# A minibinder against a Breznakia beta-glucoside operon antiterminator

The target is the beta-glucoside operon transcriptional antiterminator from an unclassified Breznakia.

Target sequence: MKETHNIIYTHPSIMNYAPYIKKHVSYIKSKLPEKIDNSIYITLYKYFLNVDYKHVQLSLSNITKYNVLTFFQEEYSMSKVIIEDMNANFNLSLNDNAMADIAIIIAAARHHVSPLHILKIMEQINEMIKLIKYHFMFKLDHKSISGRRLIEHLKYLSIRILKKQKDVSNIDEWFPEARKKYQLPYKCAENIAQFLKQKYEFDLTGTEIIFLTIHIQSLIYETE

Starting binder: MTIEELERAFKKFMMEVVKDIIEDDDDLDPDDPEDLEEVKEEFKEEFKELLKEFIELFRRRNR

Predicted complex (target, then binder):
Amino acid sequence: MKETHNIIYTHPSIMNYAPYIKKHVSYIKSKLPEKIDNSIYITLYKYFLNVDYKHVQLSLSNITKYNVLTFFQEEYSMSKVIIEDMNANFNLSLNDNAMADIAIIIAAARHHVSPLHILKIMEQINEMIKLIKYHFMFKLDHKSISGRRLIEHLKYLSIRILKKQKDVSNIDEWFPEARKKYQLPYKCAENIAQFLKQKYEFDLTGTEIIFLTIHIQSLIYETE
Amino acid sequence: MTIEELERAFKKFMMEVVKDIIEDDDDLDPDDPEDLEEVKEEFKEEFKELLKEFIELFRRRNR
């Protein structure tokens, strides 16, 4: 006589997830050129253990899920594969909330920050985008080349703000030619620099303001 | 199954995770006991917290 249901109670679900976590981390590493934070093994395992036993997660706002899809598209694509695999193998019904959660976990491991830091990065990107929208009447097309380039630059700045890292190519002069040629994007970049100084005590260099100016110029006048 | 048996099974799983981390990291040697101990120490507190959570969930199921 085979024992079925009592063995299920004594067979810890932590052991059932282990081979899938190994597979998923290998999959993530195969897609990313960077060396990722190995804490992702533990973080993914904690995630699925909590989903299995608690049945309740913090409800992500629709704006948070949109931000993950917009700012962390590659991580979201990987998370969809992982969640679909787990749903199939464990008869789960995890949805786009879980896909956003896993994308945040992947992004945190990729950038060697915490998942809470990823939420802060998205907040900072949105703050900078709002300042750009204040200067220009536009809708961000996150799928366009210029939209993607701006988003990647804002992610770079936000990560540096969180890690308090300064650009080593520090030129203290402004470049008057860019200011004269791209007056409105340059003024917007100056306002972003002032905002970052006031709120985050983070100083952009003149070179960084010029690069931000060029990205804004490309976004606004290439897409019009 | 007892809590001691669960802790023993968890420690075995922990060592499998440590070995996987070492095998996946080009900078670490899976045959070097110093690398094994370094990874174990790096994640010691995280593993302790995971074990506590697993025991708590197991107790809830078997009340």

Every structure and outcome here is a computed prediction, and no binding has been measured.

## Both helices and the N-terminus

The first design makes the edit E53M in the binder's second helix, and the predicted effect is neutral. The glutamate hydrogen-bonds to target N50, whereas methionine lies against target K46 and L49. A polar contact seems to be traded for a nonpolar one of similar worth, and the starting binder remains the incumbent.

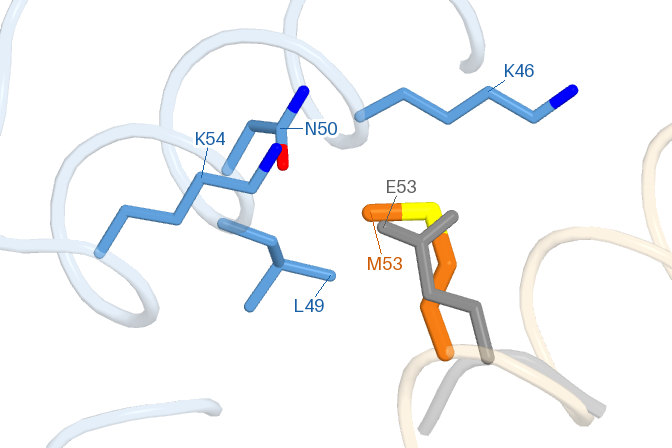
E53M with target K46, L49, N50 and K54, showing the old side chain in gray, the new one in orange and the target's residues in blue. Here and below, any dashes link polar atoms that lie close in one sampled model; the description keeps to bonds found in a majority of the models.

Together, F13H, I21H and E53S are predicted to be damaging. In the incumbent, F13 rests on target M15, A18 and Y45, and binder I21 on target N38 and Y41. The edited binder cannot be placed reliably. Polar histidines may suit those sites poorly, but no single edit can be blamed.

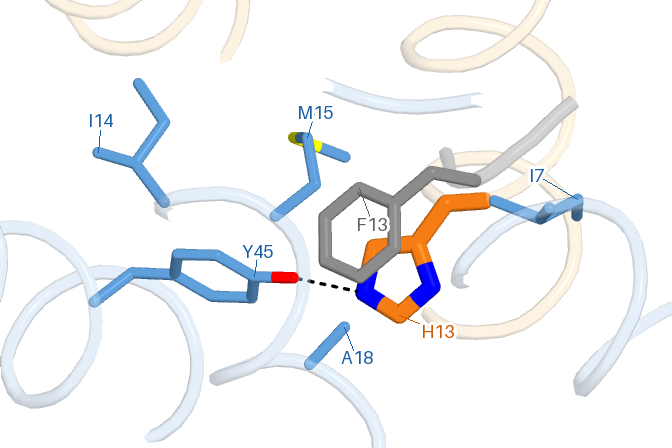
F13H with target I7, I14, M15, A18 and Y45.

E49D is predicted to be tolerated, without a gain, so it is not kept. E49 forms a salt bridge with target K46, which the shorter aspartate hardly reaches. That bridge apparently contributes little.

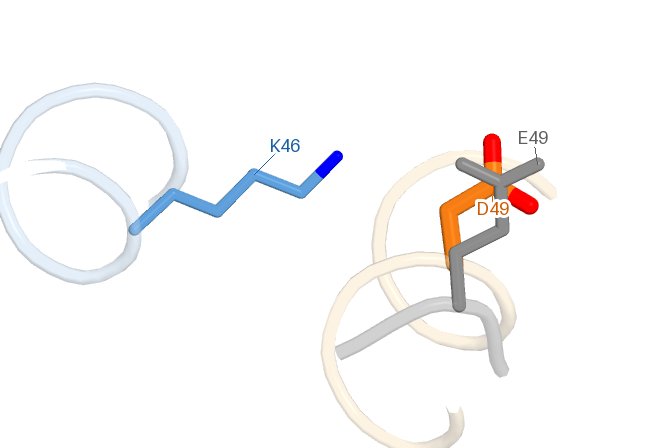
E49D beside target K46.

The combination of V17S, E53Q and R61K is expected to hurt. Beforehand, V17 leans on target Y41 and E53 bonds to target N50, while R61 pairs with target D52 and both packs against and hydrogen-bonds to target Y53. Afterwards there is no trustworthy model of the complex, so the cause stays open.

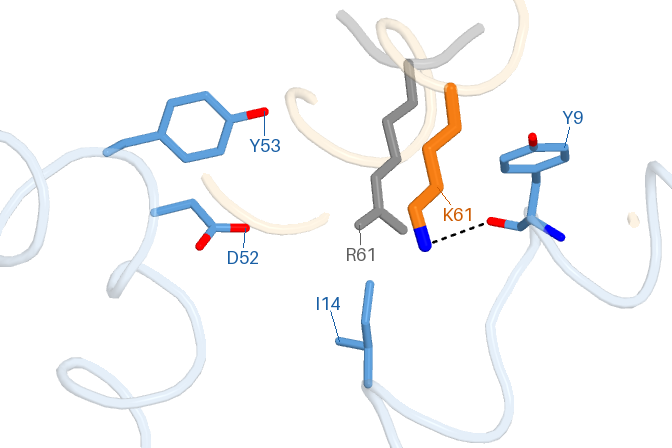
R61K with target Y9, I14, D52 and Y53.

A9E, E46Q and L57T have no appreciable predicted effect, and the incumbent stands. Position 9 loses its contact with target M15, but Q46 still meets target I42, and T57 still meets target L49 and Y53. New contacts, from E53 to target K46 and from N62 to target Y9, may offset the loss.

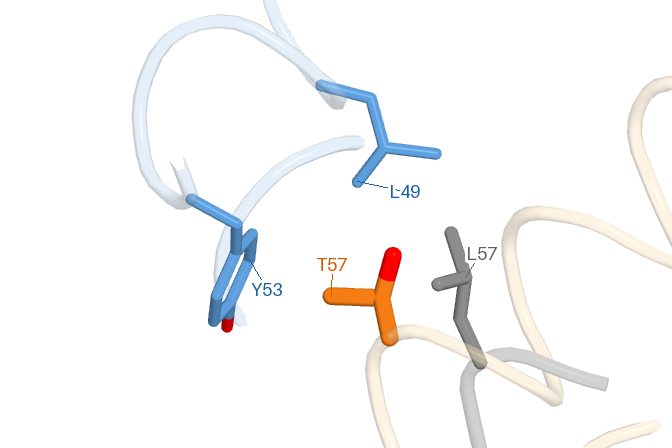
L57T against target L49 and Y53.

M1Q, at the binder's N-terminus, is predicted to make no real difference and is dropped. Neither side chain holds a steady contact with the target.

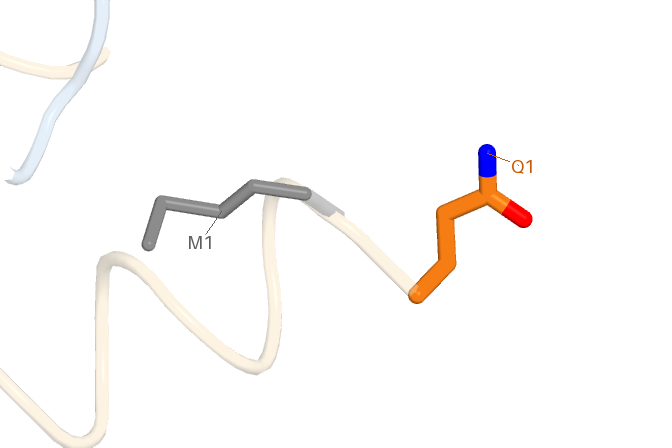
M1Q, with the old binder laid onto the new pose and no target residue near enough to draw.

## Along the second helix

The next design combines A9Q, I22V and L57I, and the predicted effect is strongly positive. Locally, little changes: Q9 touches target M15 as alanine did, position 22 still has no steady partner, and I57 keeps target L49 and Y53. Elsewhere, E16 gains a salt bridge to target K22 and F54 reaches target Y45, while binder D20 and D24 lose some packing. The helices may be seating slightly differently, though the credit cannot be divided among the edits. All three carry forward in the new incumbent.

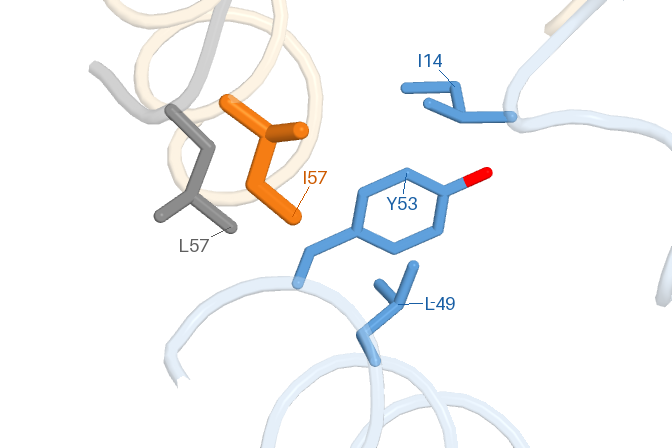
L57I with target I14, L49 and Y53.

F47Y is expected to hurt badly. The phenylalanine sits against target I42, but tyrosine only grazes it, and binder E53 loses a salt bridge to target K54. The added hydroxyl probably fits poorly in a nonpolar spot.

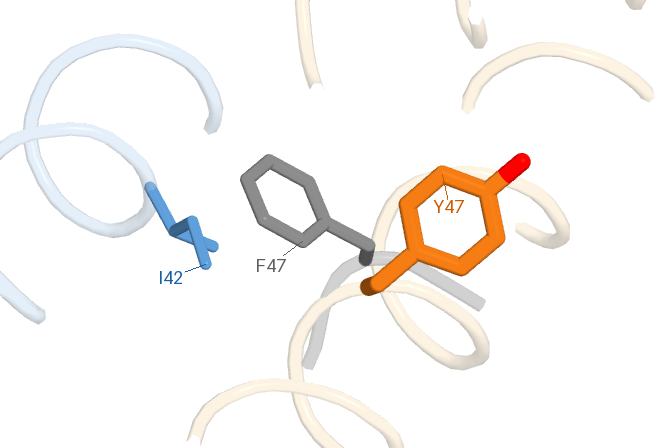
F47Y beside target I42.

Pairing E49D with R61L is predicted to be advantageous, and both edits join the incumbent. Position 49 only brushes target K46, before and after. R61, which by now hydrogen-bonds to the backbone of target H11 and lies on target Y53, gives way to a leucine against target I8. Since E49D alone is neutral in the starting binder, the nonpolar leucine is the likelier source of the gain.

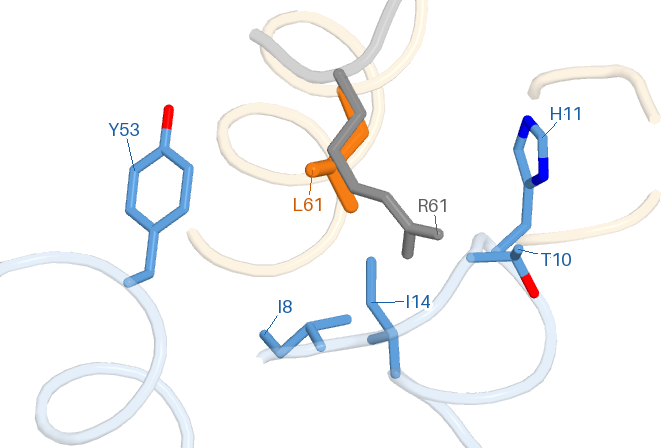
R61L with target I8, T10, H11, I14 and Y53.

For F43I, L50M and F54D together, the predicted effect is strongly negative. In the incumbent, F43 covers target N38 and S39, L50 lies among target I42, Y45 and K46, and F54 nestles against target I14, M15, Y45 and L49. The new design finds no convincing placement. A carboxylate in the greasy site of F54 is the obvious suspect, although that edit is not tested alone.

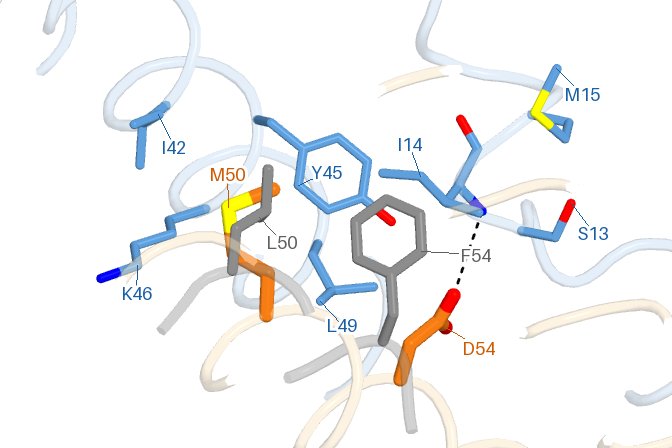
F54D and L50M with target S13, I14, M15, I42, Y45, K46 and L49.

## The middle of the first helix

E16P is predicted to be severely damaging. The glutamate lies along target K22 and forms a salt bridge with it, while proline makes no lasting contact. The binder shifts, with L6 and Q9 leaving target M15 and F54 leaving target Y45, and new packing by binder V17 and D20 does not compensate. Proline lacks the amide hydrogen a helix relies on, so backbone strain may matter as much as the lost charge.

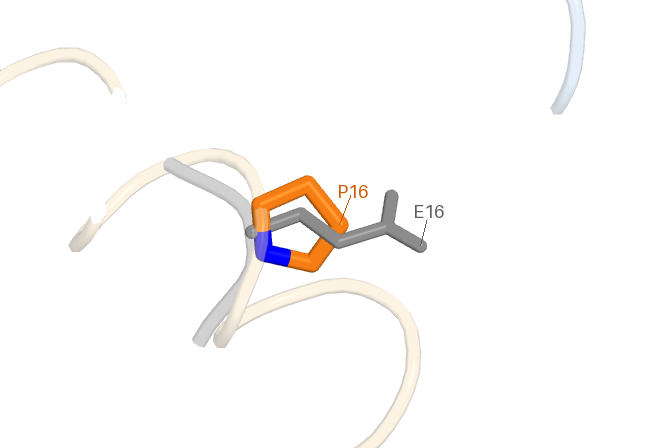
E16P, with the old binder laid onto the new pose and no target residue close enough to show.

A design with F13V, I21Q and E56F has a large negative predicted effect. V13 keeps target Y45 but exchanges target A18 for Y41. Q21 hydrogen-bonds to target N38 in place of isoleucine's packing on target N38 and Y41, and F56 settles against target K54. Binder L6 and F54 both lose target M15, which M1 and E5 now touch. Less nonpolar bulk along the first helix is a plausible cause, but the edits cannot be separated.

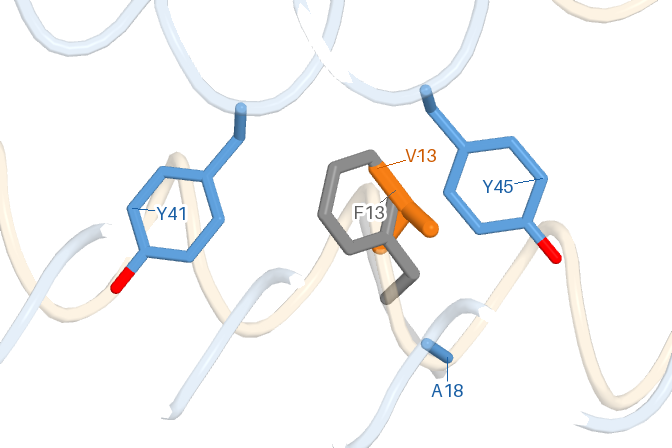
F13V with target A18, Y41 and Y45, with the old binder laid onto the new pose.

## Across the target helix from N38 to K54

F10Y, L50H and E53Q are together expected to hurt a great deal. In the incumbent, F10 and E53 make only glancing contacts, whereas L50 is lodged against target I42, Y45 and K46. That makes the polar histidine a reasonable suspect, though the edited binder yields no dependable pose to check.

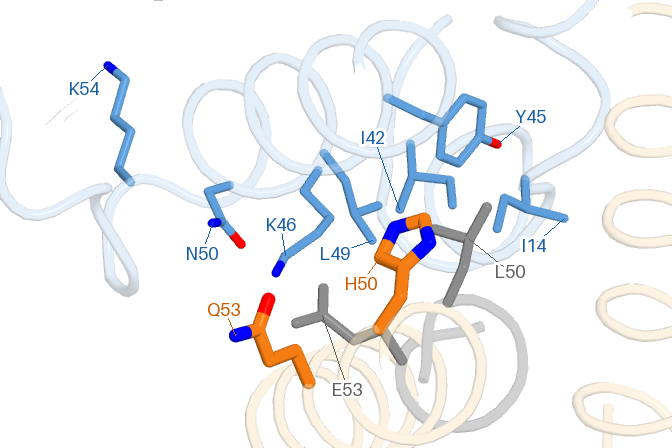
L50H and E53Q with target I14, I42, Y45, K46, L49, N50 and K54.

With F43Y and E53Q, the predicted effect is negative. Y43 keeps the contacts with target N38 and S39, Q53 rests on target K46, and D49 even gains a salt bridge to that lysine. The contacts do not explain this result.

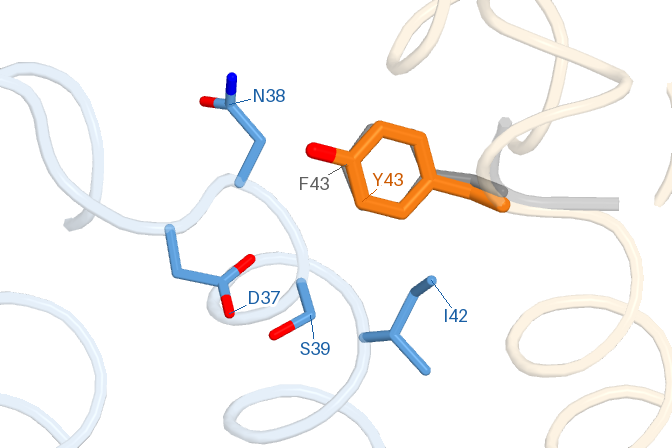
F43Y with target D37, N38, S39 and I42.

## Around target K22

F13W is expected to help, and it enters the incumbent. Tryptophan keeps phenylalanine's contacts with target A18 and Y45, extends to target I21 and K22, and hydrogen-bonds to the backbone of target A18. The larger ring probably fills the site more fully, and its NH offers a donor that phenylalanine lacks. This fits the poorer showing of the designs with smaller histidine or valine here, though both carry other edits.

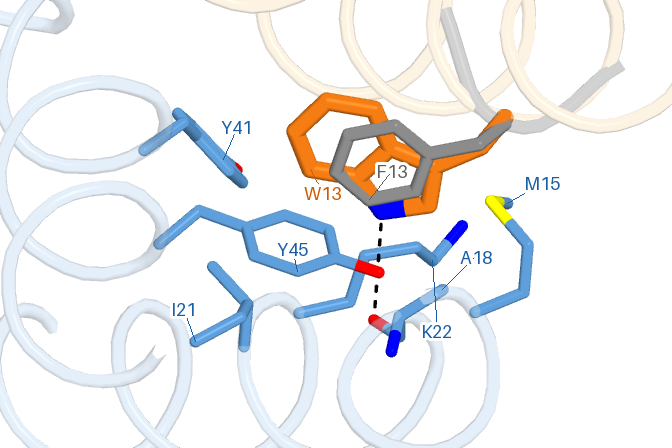
F13W with target M15, A18, I21, K22, Y41 and Y45.

D20T is predicted to be damaging and is not kept. The aspartate forms a salt bridge with target K22, while threonine only skims target K22 and Y41. Binder E16 also loses its hold on that lysine, and W13 loses target I21. The aspartate may help position the lysine for its other partners.

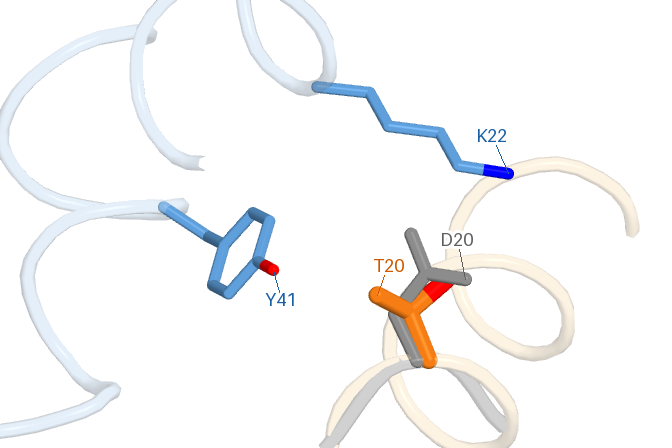
D20T with target K22 and Y41.

## What the target wants

The best design overall is the incumbent that emerges from F13W. It carries A9Q, F13W, I22V, E49D, L57I and R61L, whose combined predicted effect is strongly positive relative to the start, and its interface is modelled with confidence.

Final binder: MTIEELERQFKKWMMEVVKDIVEDDDDLDPDDPEDLEEVKEEFKEEFKDLLKEFIEIFRRLNR

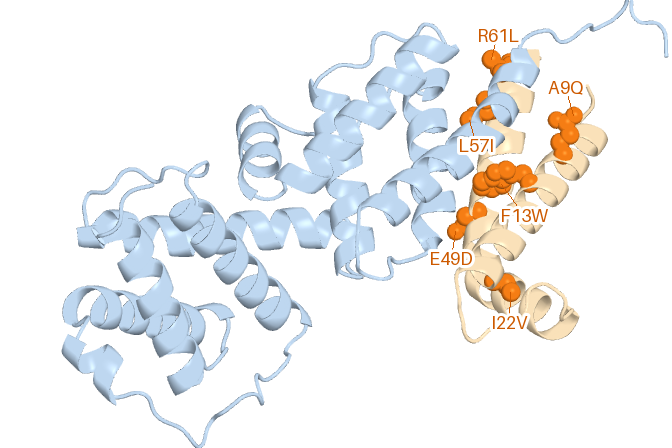
The final complex, with the target in pale blue, the binder in pale orange and the side chains that differ from the start as orange spheres.

The predictions favor a broad nonpolar face built from both binder helices. On the first, position 13 does best with a large aromatic, tryptophan, against target A18, I21, K22 and Y45. Binder V17 and I21 cover target Y41, and L6 and Q9 cover target M15. On the second, the favored set is phenylalanine at 43 and 47 against target I42, with L50 and F54 on the patch around target Y45. Toward the C-terminus, the best design has aliphatic I57 and L61, both now resting on target Y53, although each arrives alongside other edits.

Among the charges, acidic residues at binder 16 and 20 appear worth keeping for target K22, while the bridge from position 49 to target K46 seems dispensable. Binder positions 1 and 53 each tolerate a change in the starting design.

The predictions argue against proline at 16, tyrosine at 47 and threonine at 20. Less certainly, because the evidence comes from combined edits, they also argue against smaller or more polar side chains at binder positions 13, 17, 21, 43, 50 and 54.